Antibody recognition of a peptidoglycan-binding protein from Inconstantimicrobium porci

The surface that this antibody Fv covers on the Inconstantimicrobium porci peptidoglycan-binding protein centres on the end of a helix and the following loop, which offer backbone groups for hydrogen bonding. Around them lie glutamates and a tryptophan, met by the heavy chain, and lysines and an aspartate, met by the light chain.

Target: MPYTKAYTESRFDPVKIANDYLNGDSKKIKQLQYILQALGYSFDKIDGICGPKTTKYIGELQKELGLNVDYKFGPHTIEKALALIKENW

Starting design: VH: EVQLLESGGGLVQPGGSLRLSCAASGFTKFELEDSWVRQAPGKGLEWVSAIRPSGALTYYADSVKGRFTISRDNSKNTLYLQMNSLRAEDTAVYYCVKFYGSLSGGELKYDYSWGRGTTVTVSS VL: QSVLTQPPSVSEAPGQRVTIACSGSSSNIGDYPVSWYQQLPGKAPTLLIYYNNQRASGVSDRFSGSKSGTSASLAISGLQSEDEADYYCAAEDGSLDLYVFGGGTKVTVL

Structure prediction before any mutation:
């Protein structure tokens, strides 16, 4: 679309939203990354850094779970993700 | 033991359509992703499309975007590839591929199961 | 024109070790795990290695994978005639949002 990429990126920053929500907590972010990996969202390494890849996966997981894609990995998203893992294991 | 059986291949003219099916049986595994991979005669492998278990996330190679549609029917354990506007370069064996996990000794293991393939020939 | 680059062929005598290089970029091998597939003549491919260096169930420990930077390698030790096959590397590519394959390497046992 003709919207400038700069306008969209400056106003909507999923990486910042996701990372701010997790408060930069490396241990919590690693736990998130392990949950994502168990559901097939691959990582080369689990580093506890909520960068662009982890953020993208949060959004994809939320879409797959039928949730609002807000990039906030909170209790509701965790509950549904763990339920899906438990259901298949 | 996961078993995958593709069907729906055949001879079709350029511009035509085919729908491939892949029936999965014998699995109770942790499904992670289904894919179609093709191999043109005498050539290497090309990942064509993928779909997540929910059906909500789909992925396509640029060469097939807008022409092919991947879908799945979880009630029938069946994966589909609708191929429209077929071209000669789509001629290939099409493999159904299932990515899944399982627990072995409390440890998560992964595998990709491949079907035997179904042949699509696009020729005038 | 494959996204990942492999040598077209490698050859070695029985019992020897052969390695297959797979070269990519930061958008694929540099940021995503590598898998390796074996395709025996006339057969569908089967998984050998996933997550860079994990052997699939039932795969001999003669097969090993490794990765450094944007390059990956498959090694086959104790080469046997039944190892004659085409071998493909693959990885997700973050800019393409799909898996990409190497061009394949034919292994010949001399």
């Amino acid at each position: 679309m003709p919207y400038t990429k700069a306008y969209t990126e400056s106003r909507f920053d999923p990486v910042k939203i996701a990372n701010d929500y997790l408060n930069g907590d490396s241990k919590k972010i690693k736990q998130l990354q392990y949950i994502l990996q168990a559901l097939g969202y691959s990582f080369d390494k689990i580093d506890g850094i909520c960068g662009p890849k982890t953020t993208k996966y949060i959004g994809e997981l939320q879409k797959e779970l039928g949730l609002n894609v807000d990039y906030k990995f909170g209790p509701h998203t965790i509950e549904k993700a763990l339920a899906l893992i438990k259901e298949n294991w | 033991e996961v078993q995958l059986l593709e069907s729906g291949g055949g001879l079709v003219q350029p511009g035509g359509s085919l729908r491939l099916s892949c029936a999965a049986s014998g699995f109770t595994k942790f499904e992670l992703e289904d894919s179609w991979v093709r191999q043109a005669p005498g050539k290497g492998l090309e990942w064509v499309s993928a779909i997540r278990p929910s059906g909500a996330l789909t992925y396509y190679a640029d060469s097939v975007k807008g022409r092919f549609t991947i879908s799945r029917d979880n009630s029938k354990n069946t994966l589909y590839l609708q191929m429209n506007s077929l071209r000669a370069e789509d001629t290939a064996v099409y493999y159904c591929v299932k990515f899944y996990g399982s627990l072995s000794g409390g440890e998560l293991k992964y595998d990709y199961s491949w079907g035997r393939g179904t042949t699509v020939t696009v020729s005038s | 024109q494959s996204v990942l680059t492999q040598p077209p062929s490698v050859s070695e005598a029985p019992g020897q070790r052969v390695t297959i290089a797979c070269s990519g970029s930061s958008s694929n091998i540099g940021d995503y795990p590598v898998s390796w597939y074996q395709q025996l003549p006339g057969k569908a491919p089967t998984l050998l290695i996933y997550y860079n260096n994990q052997r699939a169930s039932g795969v001999s420990d003669r097969f090993s994978g490794s990765k450094s930077g944007t390059s990956a390698s498959l090694a086959i030790s104790g080469l046997q005639s039944e190892d004659e096959a085409d071998y493909y590397c693959a990885a997700e590519d973050g800019s393409l949002d799909l898996y990409v394959f190497g061009g394949g390497t034919k292994v010949t046992v001399l």

All structures and outcomes are computational predictions, unconfirmed by experiment. Numbering is sequential along each chain, and the starting design is the first lead.

1. For heavy Leu108Val + light Asp31Trp, we'd expect weaker binding than the current lead's. Valine still rests against target Trp89. The new tryptophan keeps a backbone hydrogen bond to target Lys53 but cannot replace aspartate's salt bridge, a plausible cost. Light Glu92 also loses its hydrogen bond to target Ser42.

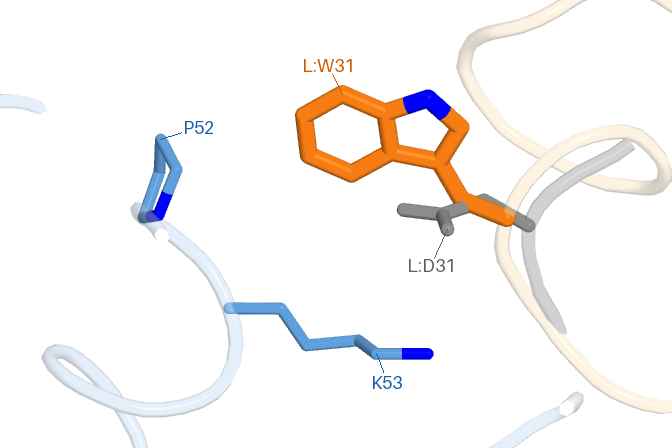
Light Asp31Trp is shown near target Pro52 and Lys53, with the old side chain gray, the new one orange and target residues blue. In every panel, a dashed line is a polar contact in that particular model; only those that persist from model to model count as bonds in the text.

2. Heavy Phe30Met + light Gly94Asn is predicted to keep about the current lead's affinity, and is not retained. Methionine preserves phenylalanine's packing against target Leu39, Asn88 and Trp89, though not Ala38, suggesting that the ring is dispensable. Asparagine, like glycine, only grazes target Lys56.

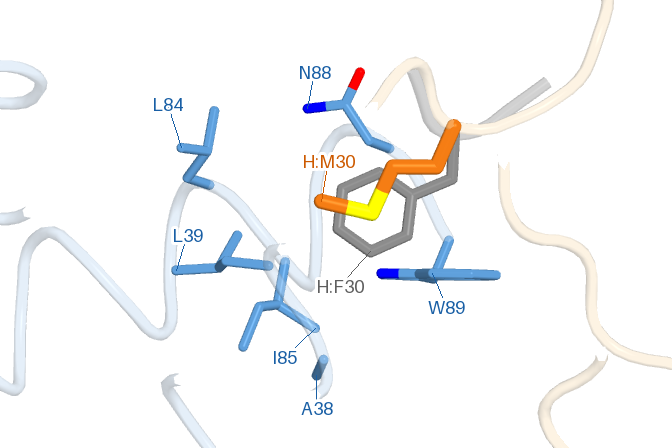
Heavy Phe30Met is shown near target Ala38, Leu39, Asn88 and Trp89.

3. With heavy Arg52Leu + light Asp31Arg, modelled binding worsens sharply. No reliable pose emerges, so any explanation rests on the old contacts. Leucine can reproduce neither arginine's salt bridge to target Glu64 nor its hydrogen bond to the target Leu39 backbone, while light Arg31 would face a like charge in target Lys53.

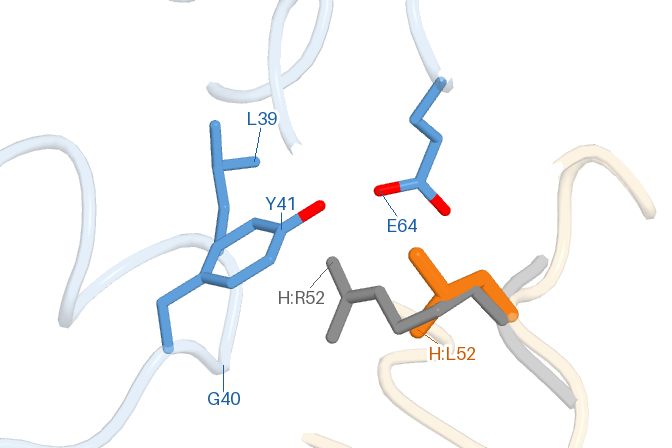
Heavy Arg52Leu is overlaid on the earlier pose near target Leu39, Tyr41 and Glu64.

4. For heavy Arg52Leu + light Tyr32Arg, we'd expect much weaker binding, and the candidate cannot be placed reliably. Light Asp31 survives this time, pointing to heavy Arg52Leu as a shared cause, although replacing the tyrosine against target Lys53 with a cation may also hurt.

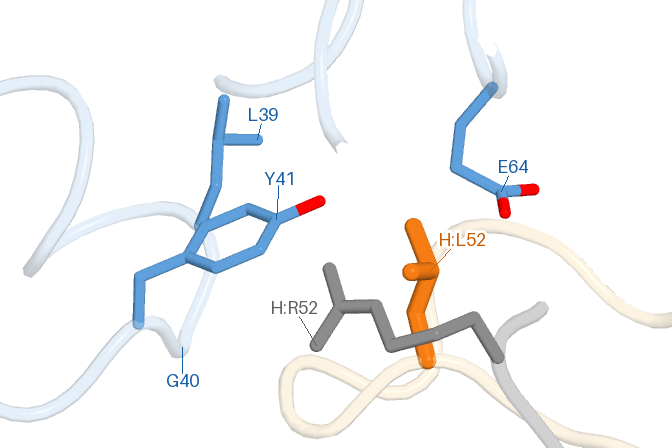
Heavy Arg52Leu is shown with target Leu39, Gly40, Tyr41 and Glu64.

5. Heavy Arg52Glu + heavy Pro53His is predicted to lose much of its affinity. The pose is again uncertain. Charge reversal probably turns attraction to target Glu64 into repulsion, and removing proline, which hardly meets that glutamate, may alter the loop's shape.

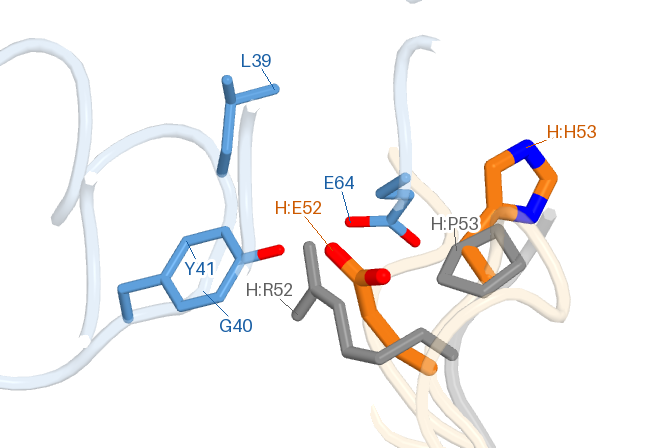
Heavy Arg52Glu + heavy Pro53His is overlaid on the earlier pose near target Tyr41 and Glu64.

6. With heavy Phe30Trp + light Gly94Tyr, computed binding roughly holds, leaving the lead unchanged. Tryptophan trades packing against target Leu39 for a hydrogen bond to the target Asn88 backbone, and tyrosine reaches target Pro52 and Lys56. Light Asp97, however, now lies near target Glu60, where repulsion may offset any gain.

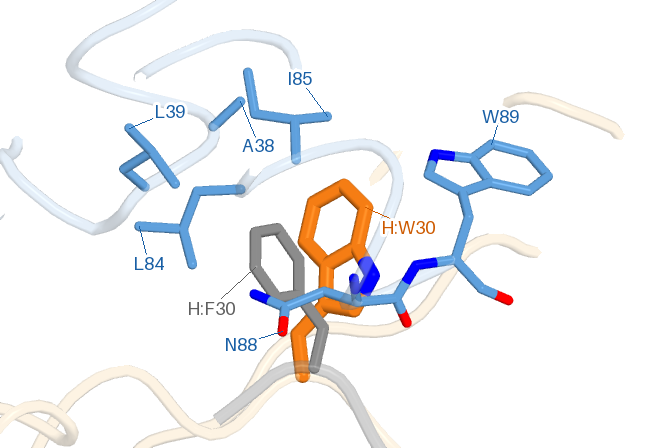
Heavy Phe30Trp is shown near target Ala38, Leu39, Asn88 and Trp89.

7. For light Pro33Tyr + light Glu92Leu, we'd expect binding on par with the current lead's, which stays. Tyrosine keeps proline's packing along target Ser42 to Asp44 and adds hydrogen bonds to target Gln37, Ser42 and Phe43. Leucine, however, forfeits glutamate's bond to target Ser42. Also lost are the salt bridge to target Lys53 and the bonds from heavy Tyr110 to target Gln37 and light Asn52 to target Asp44. Gains and losses apparently cancel.

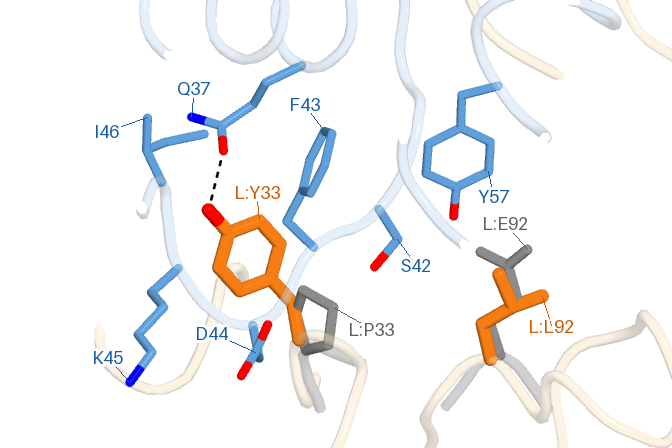
Light Pro33Tyr + light Glu92Leu is shown near target Gln37, Ser42, Phe43, Asp44 and Tyr57.

8. Heavy Phe30Ile + heavy Gly101Arg is predicted to gain affinity and becomes the current lead. Where glycine has no stable contact, the CDR-H3 arginine lies against target Ala38 and hydrogen-bonds to its backbone. Isoleucine retains only the packing against target Asn88. A long, cationic donor suits the carbonyls at a helix end, though neither mutation is tested alone.

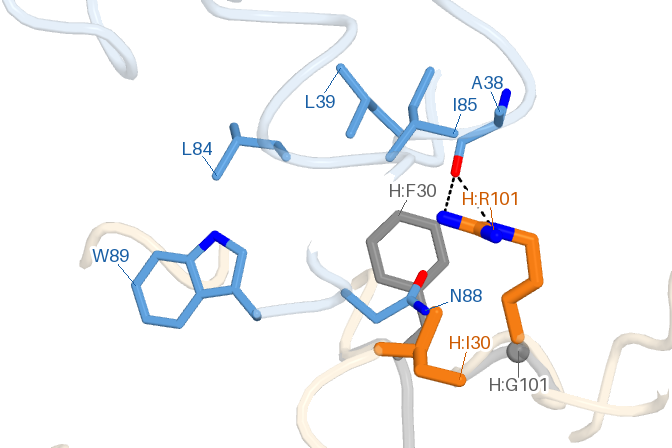
Heavy Phe30Ile + heavy Gly101Arg is shown near target Ala38, Leu39, Asn88 and Trp89.

9. With heavy Tyr112Ala + light Leu98Ile, modelled binding improves, and both mutations are carried forward. Neither position steadily touches the target before or after, so the effect is presumably indirect. Heavy Arg101 adds a bond to the target Gln37 backbone, heavy Lys29 settles against target Asn88, and heavy Ile30 shifts from there to target Ile85. Light Glu92 releases target Ser42.

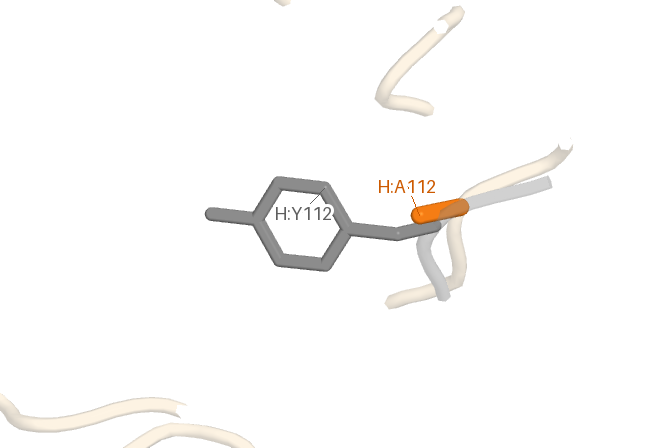
Heavy Tyr112Ala is shown with no target residue close enough to draw.

10. For heavy Pro53Lys + heavy Leu57His, we'd expect weaker binding than the current lead's. Histidine keeps leucine's packing and bonds to the target Glu60 backbone, while lysine merely brushes target Asn88. Backbone hydrogen bonds from heavy Ser54 to target Glu64 and heavy Lys29 to target Asn88 disappear, perhaps because CDR-H2 rearranges without its proline.

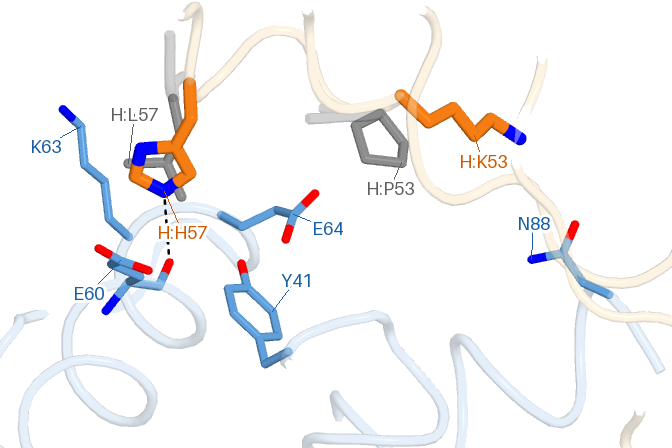
Heavy Pro53Lys + heavy Leu57His is shown near target Glu60, Lys63, Glu64 and Asn88.

11. Heavy Ser54Asp + heavy Leu57Gly is predicted to suffer a large loss of affinity, with no dependable pose. Aspartate would put negative charge where serine hydrogen-bonds to target Glu64, and glycine removes the side chain lying against target Glu60 and Lys63. Either could be responsible.

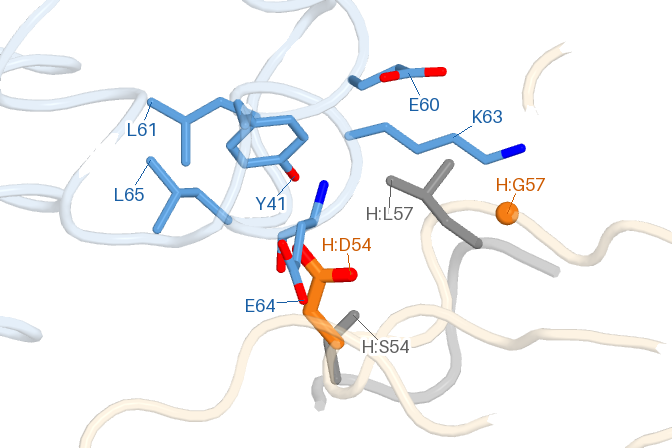
Heavy Ser54Asp + heavy Leu57Gly is overlaid on the earlier pose near target Glu60, Lys63 and Glu64.

12. With heavy Leu57Val + heavy Arg101Gly, computed binding worsens. Valine maintains packing against target Glu60 and Lys63 and adds Glu64. Glycine gives up the bonds to the target Gln37 and Ala38 backbone, the likelier cost, and heavy Lys29 loses hold of target Asn88.

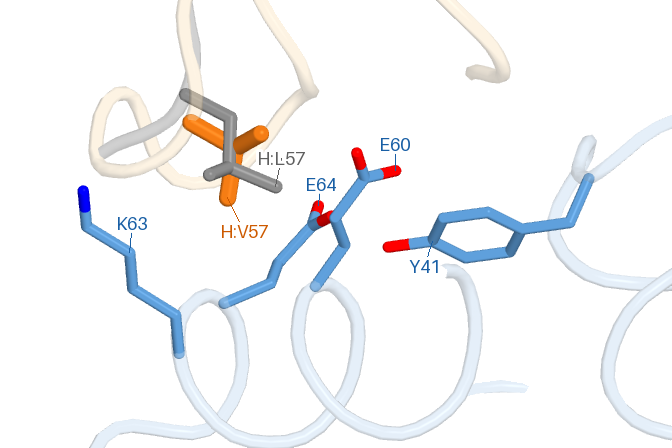
Heavy Leu57Val is shown near target Tyr41, Glu60, Lys63 and Glu64.

13. For heavy Leu108Ile + light Gly30Thr, we'd expect weaker binding. Local contacts do not explain this: isoleucine still meets target Trp89, and threonine, like glycine, scarcely reaches target Asp44. Elsewhere, heavy Lys29 leaves target Asn88 and heavy Ile30 moves from target Ile85 to Trp89, suggesting an indirect effect.

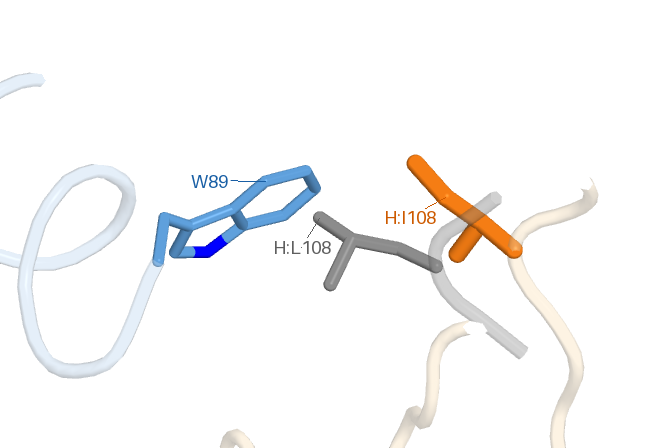
Heavy Leu108Ile is shown beside target Trp89.

14. Heavy Pro53Leu + heavy Arg101Val is predicted to lose affinity. Leucine makes only glancing contact, as proline does. Valine lies against target Trp89, but its side chain cannot donate hydrogen bonds to target Gln37 and Ala38. Heavy Tyr110 picks up a bond to the target Gln37 backbone, apparently without making up the difference.

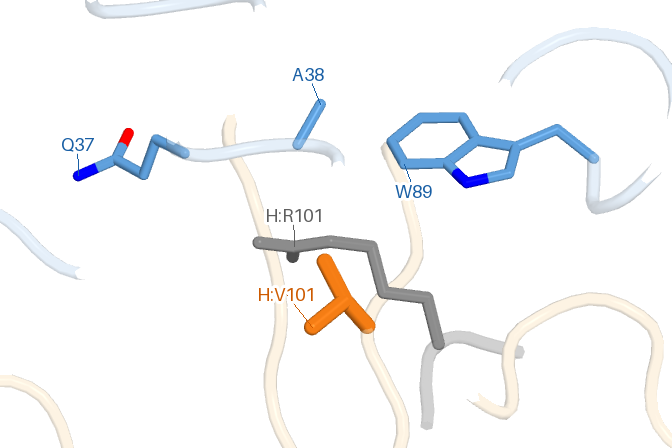
Heavy Arg101Val is shown near target Gln37, Ala38 and Trp89.

15. With heavy Ile30Leu + heavy Leu57Val, modelled binding improves, giving a new lead. Leucine packs against target Leu39 in place of Ile85, and valine adds contact with target Glu64. Heavy Arg52 loses its salt bridge but gains a bond to the target Gly40 backbone, heavy Ser54 gains one to the target Glu64 backbone, and heavy Ala56 meets target Lys63. The shorter valine may seat CDR-H2 more closely, though candidate 12 shows that it does not ensure a gain.

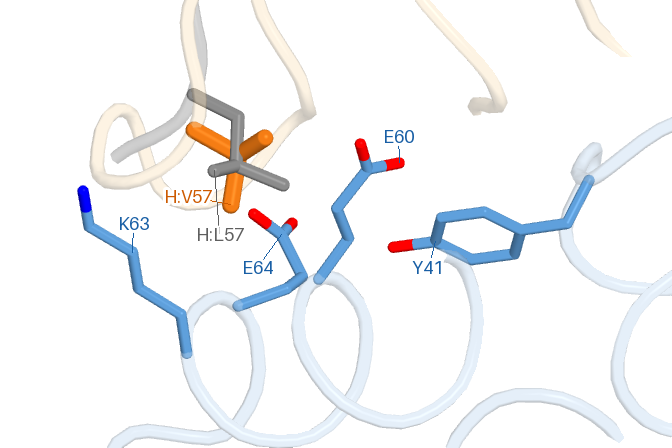
Heavy Leu57Val is shown with target Tyr41, Glu60, Lys63 and Glu64.

16. For heavy Arg52His + light Asp31Ile, we'd expect far weaker binding than the current lead's, and no trustworthy pose results. Histidine probably lacks arginine's reach to the target Leu39 and Gly40 backbone, while isoleucine cannot form a salt bridge with target Lys53.

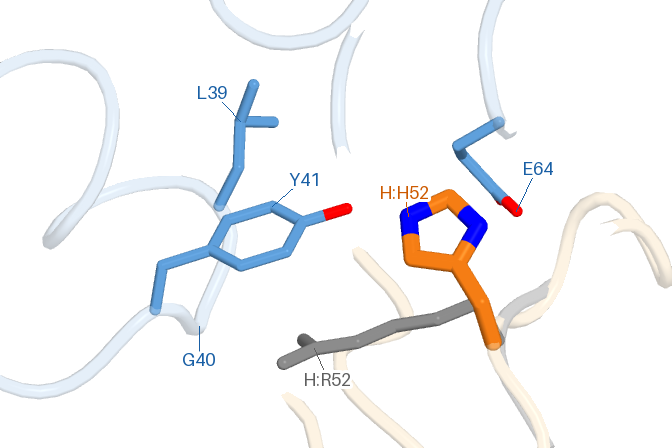
Heavy Arg52His is overlaid on the earlier pose near target Leu39, Gly40, Tyr41 and Glu64.

17. Heavy Arg101Gln + light Asn52Ser is predicted to lose affinity. Although glutamine can donate hydrogen bonds, it rests against target Trp89 instead of engaging target Gln37 and Ala38. Serine loses asparagine's bond to target Asp44. At both sites, polarity alone seems insufficient without reach.

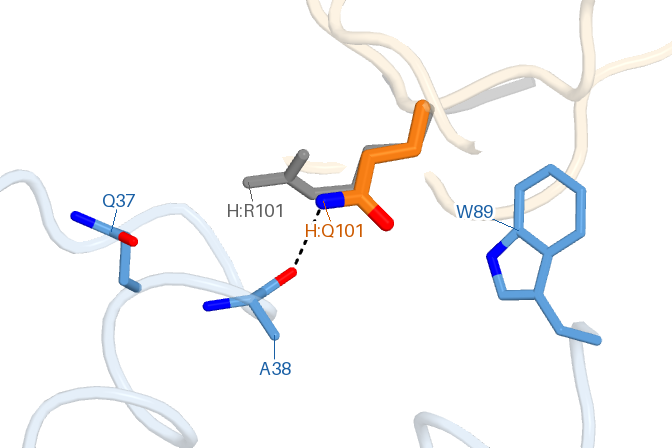
Heavy Arg101Gln is shown near target Gln37, Ala38 and Trp89.

The best design is candidate 15, predicted to bind far better than the start through a confidently modelled interface. It carries heavy Phe30Leu + heavy Leu57Val + heavy Gly101Arg + heavy Tyr112Ala + light Leu98Ile.

Final design: VH: EVQLLESGGGLVQPGGSLRLSCAASGFTKLELEDSWVRQAPGKGLEWVSAIRPSGAVTYYADSVKGRFTISRDNSKNTLYLQMNSLRAEDTAVYYCVKFYRSLSGGELKYDASWGRGTTVTVSS VL: QSVLTQPPSVSEAPGQRVTIACSGSSSNIGDYPVSWYQQLPGKAPTLLIYYNNQRASGVSDRFSGSKSGTSASLAISGLQSEDEADYYCAAEDGSLDIYVFGGGTKVTVL

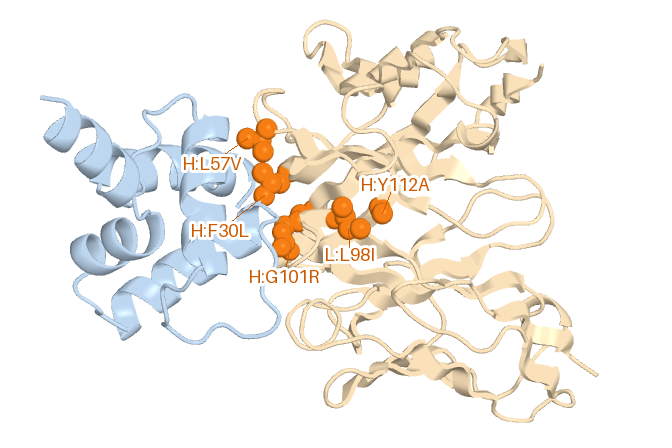
The final complex is shown with the target pale blue, the binder pale orange and side chains that differ from the start as orange spheres.

The predictions favor arginines at heavy 52 and 101, long donors that reach the target backbone from Gln37 to Gly40. Beside target Glu60, Lys63 and Glu64, they favor a small, neutral hydrogen-bonding residue, heavy Ser54, and compact aliphatic packing from heavy Val57, with heavy Pro53 preserved. Leucines at heavy 30, 32 and 108 cover target Leu39, Gly40 and Trp89, although heavy 30 tolerates several hydrophobic shapes. The light chain supplies complementary polar groups: light Asp31 for target Lys53, light Asp97 for target Lys56, and light Asn52 and Lys67 for target Asp44.

The predictions disfavor replacing either arginine, placing acids beside target Glu64, removing light Asp31's charge and putting beta-branched residues at heavy 108. Because every mutation is tested with a partner, each of these preferences remains an inference.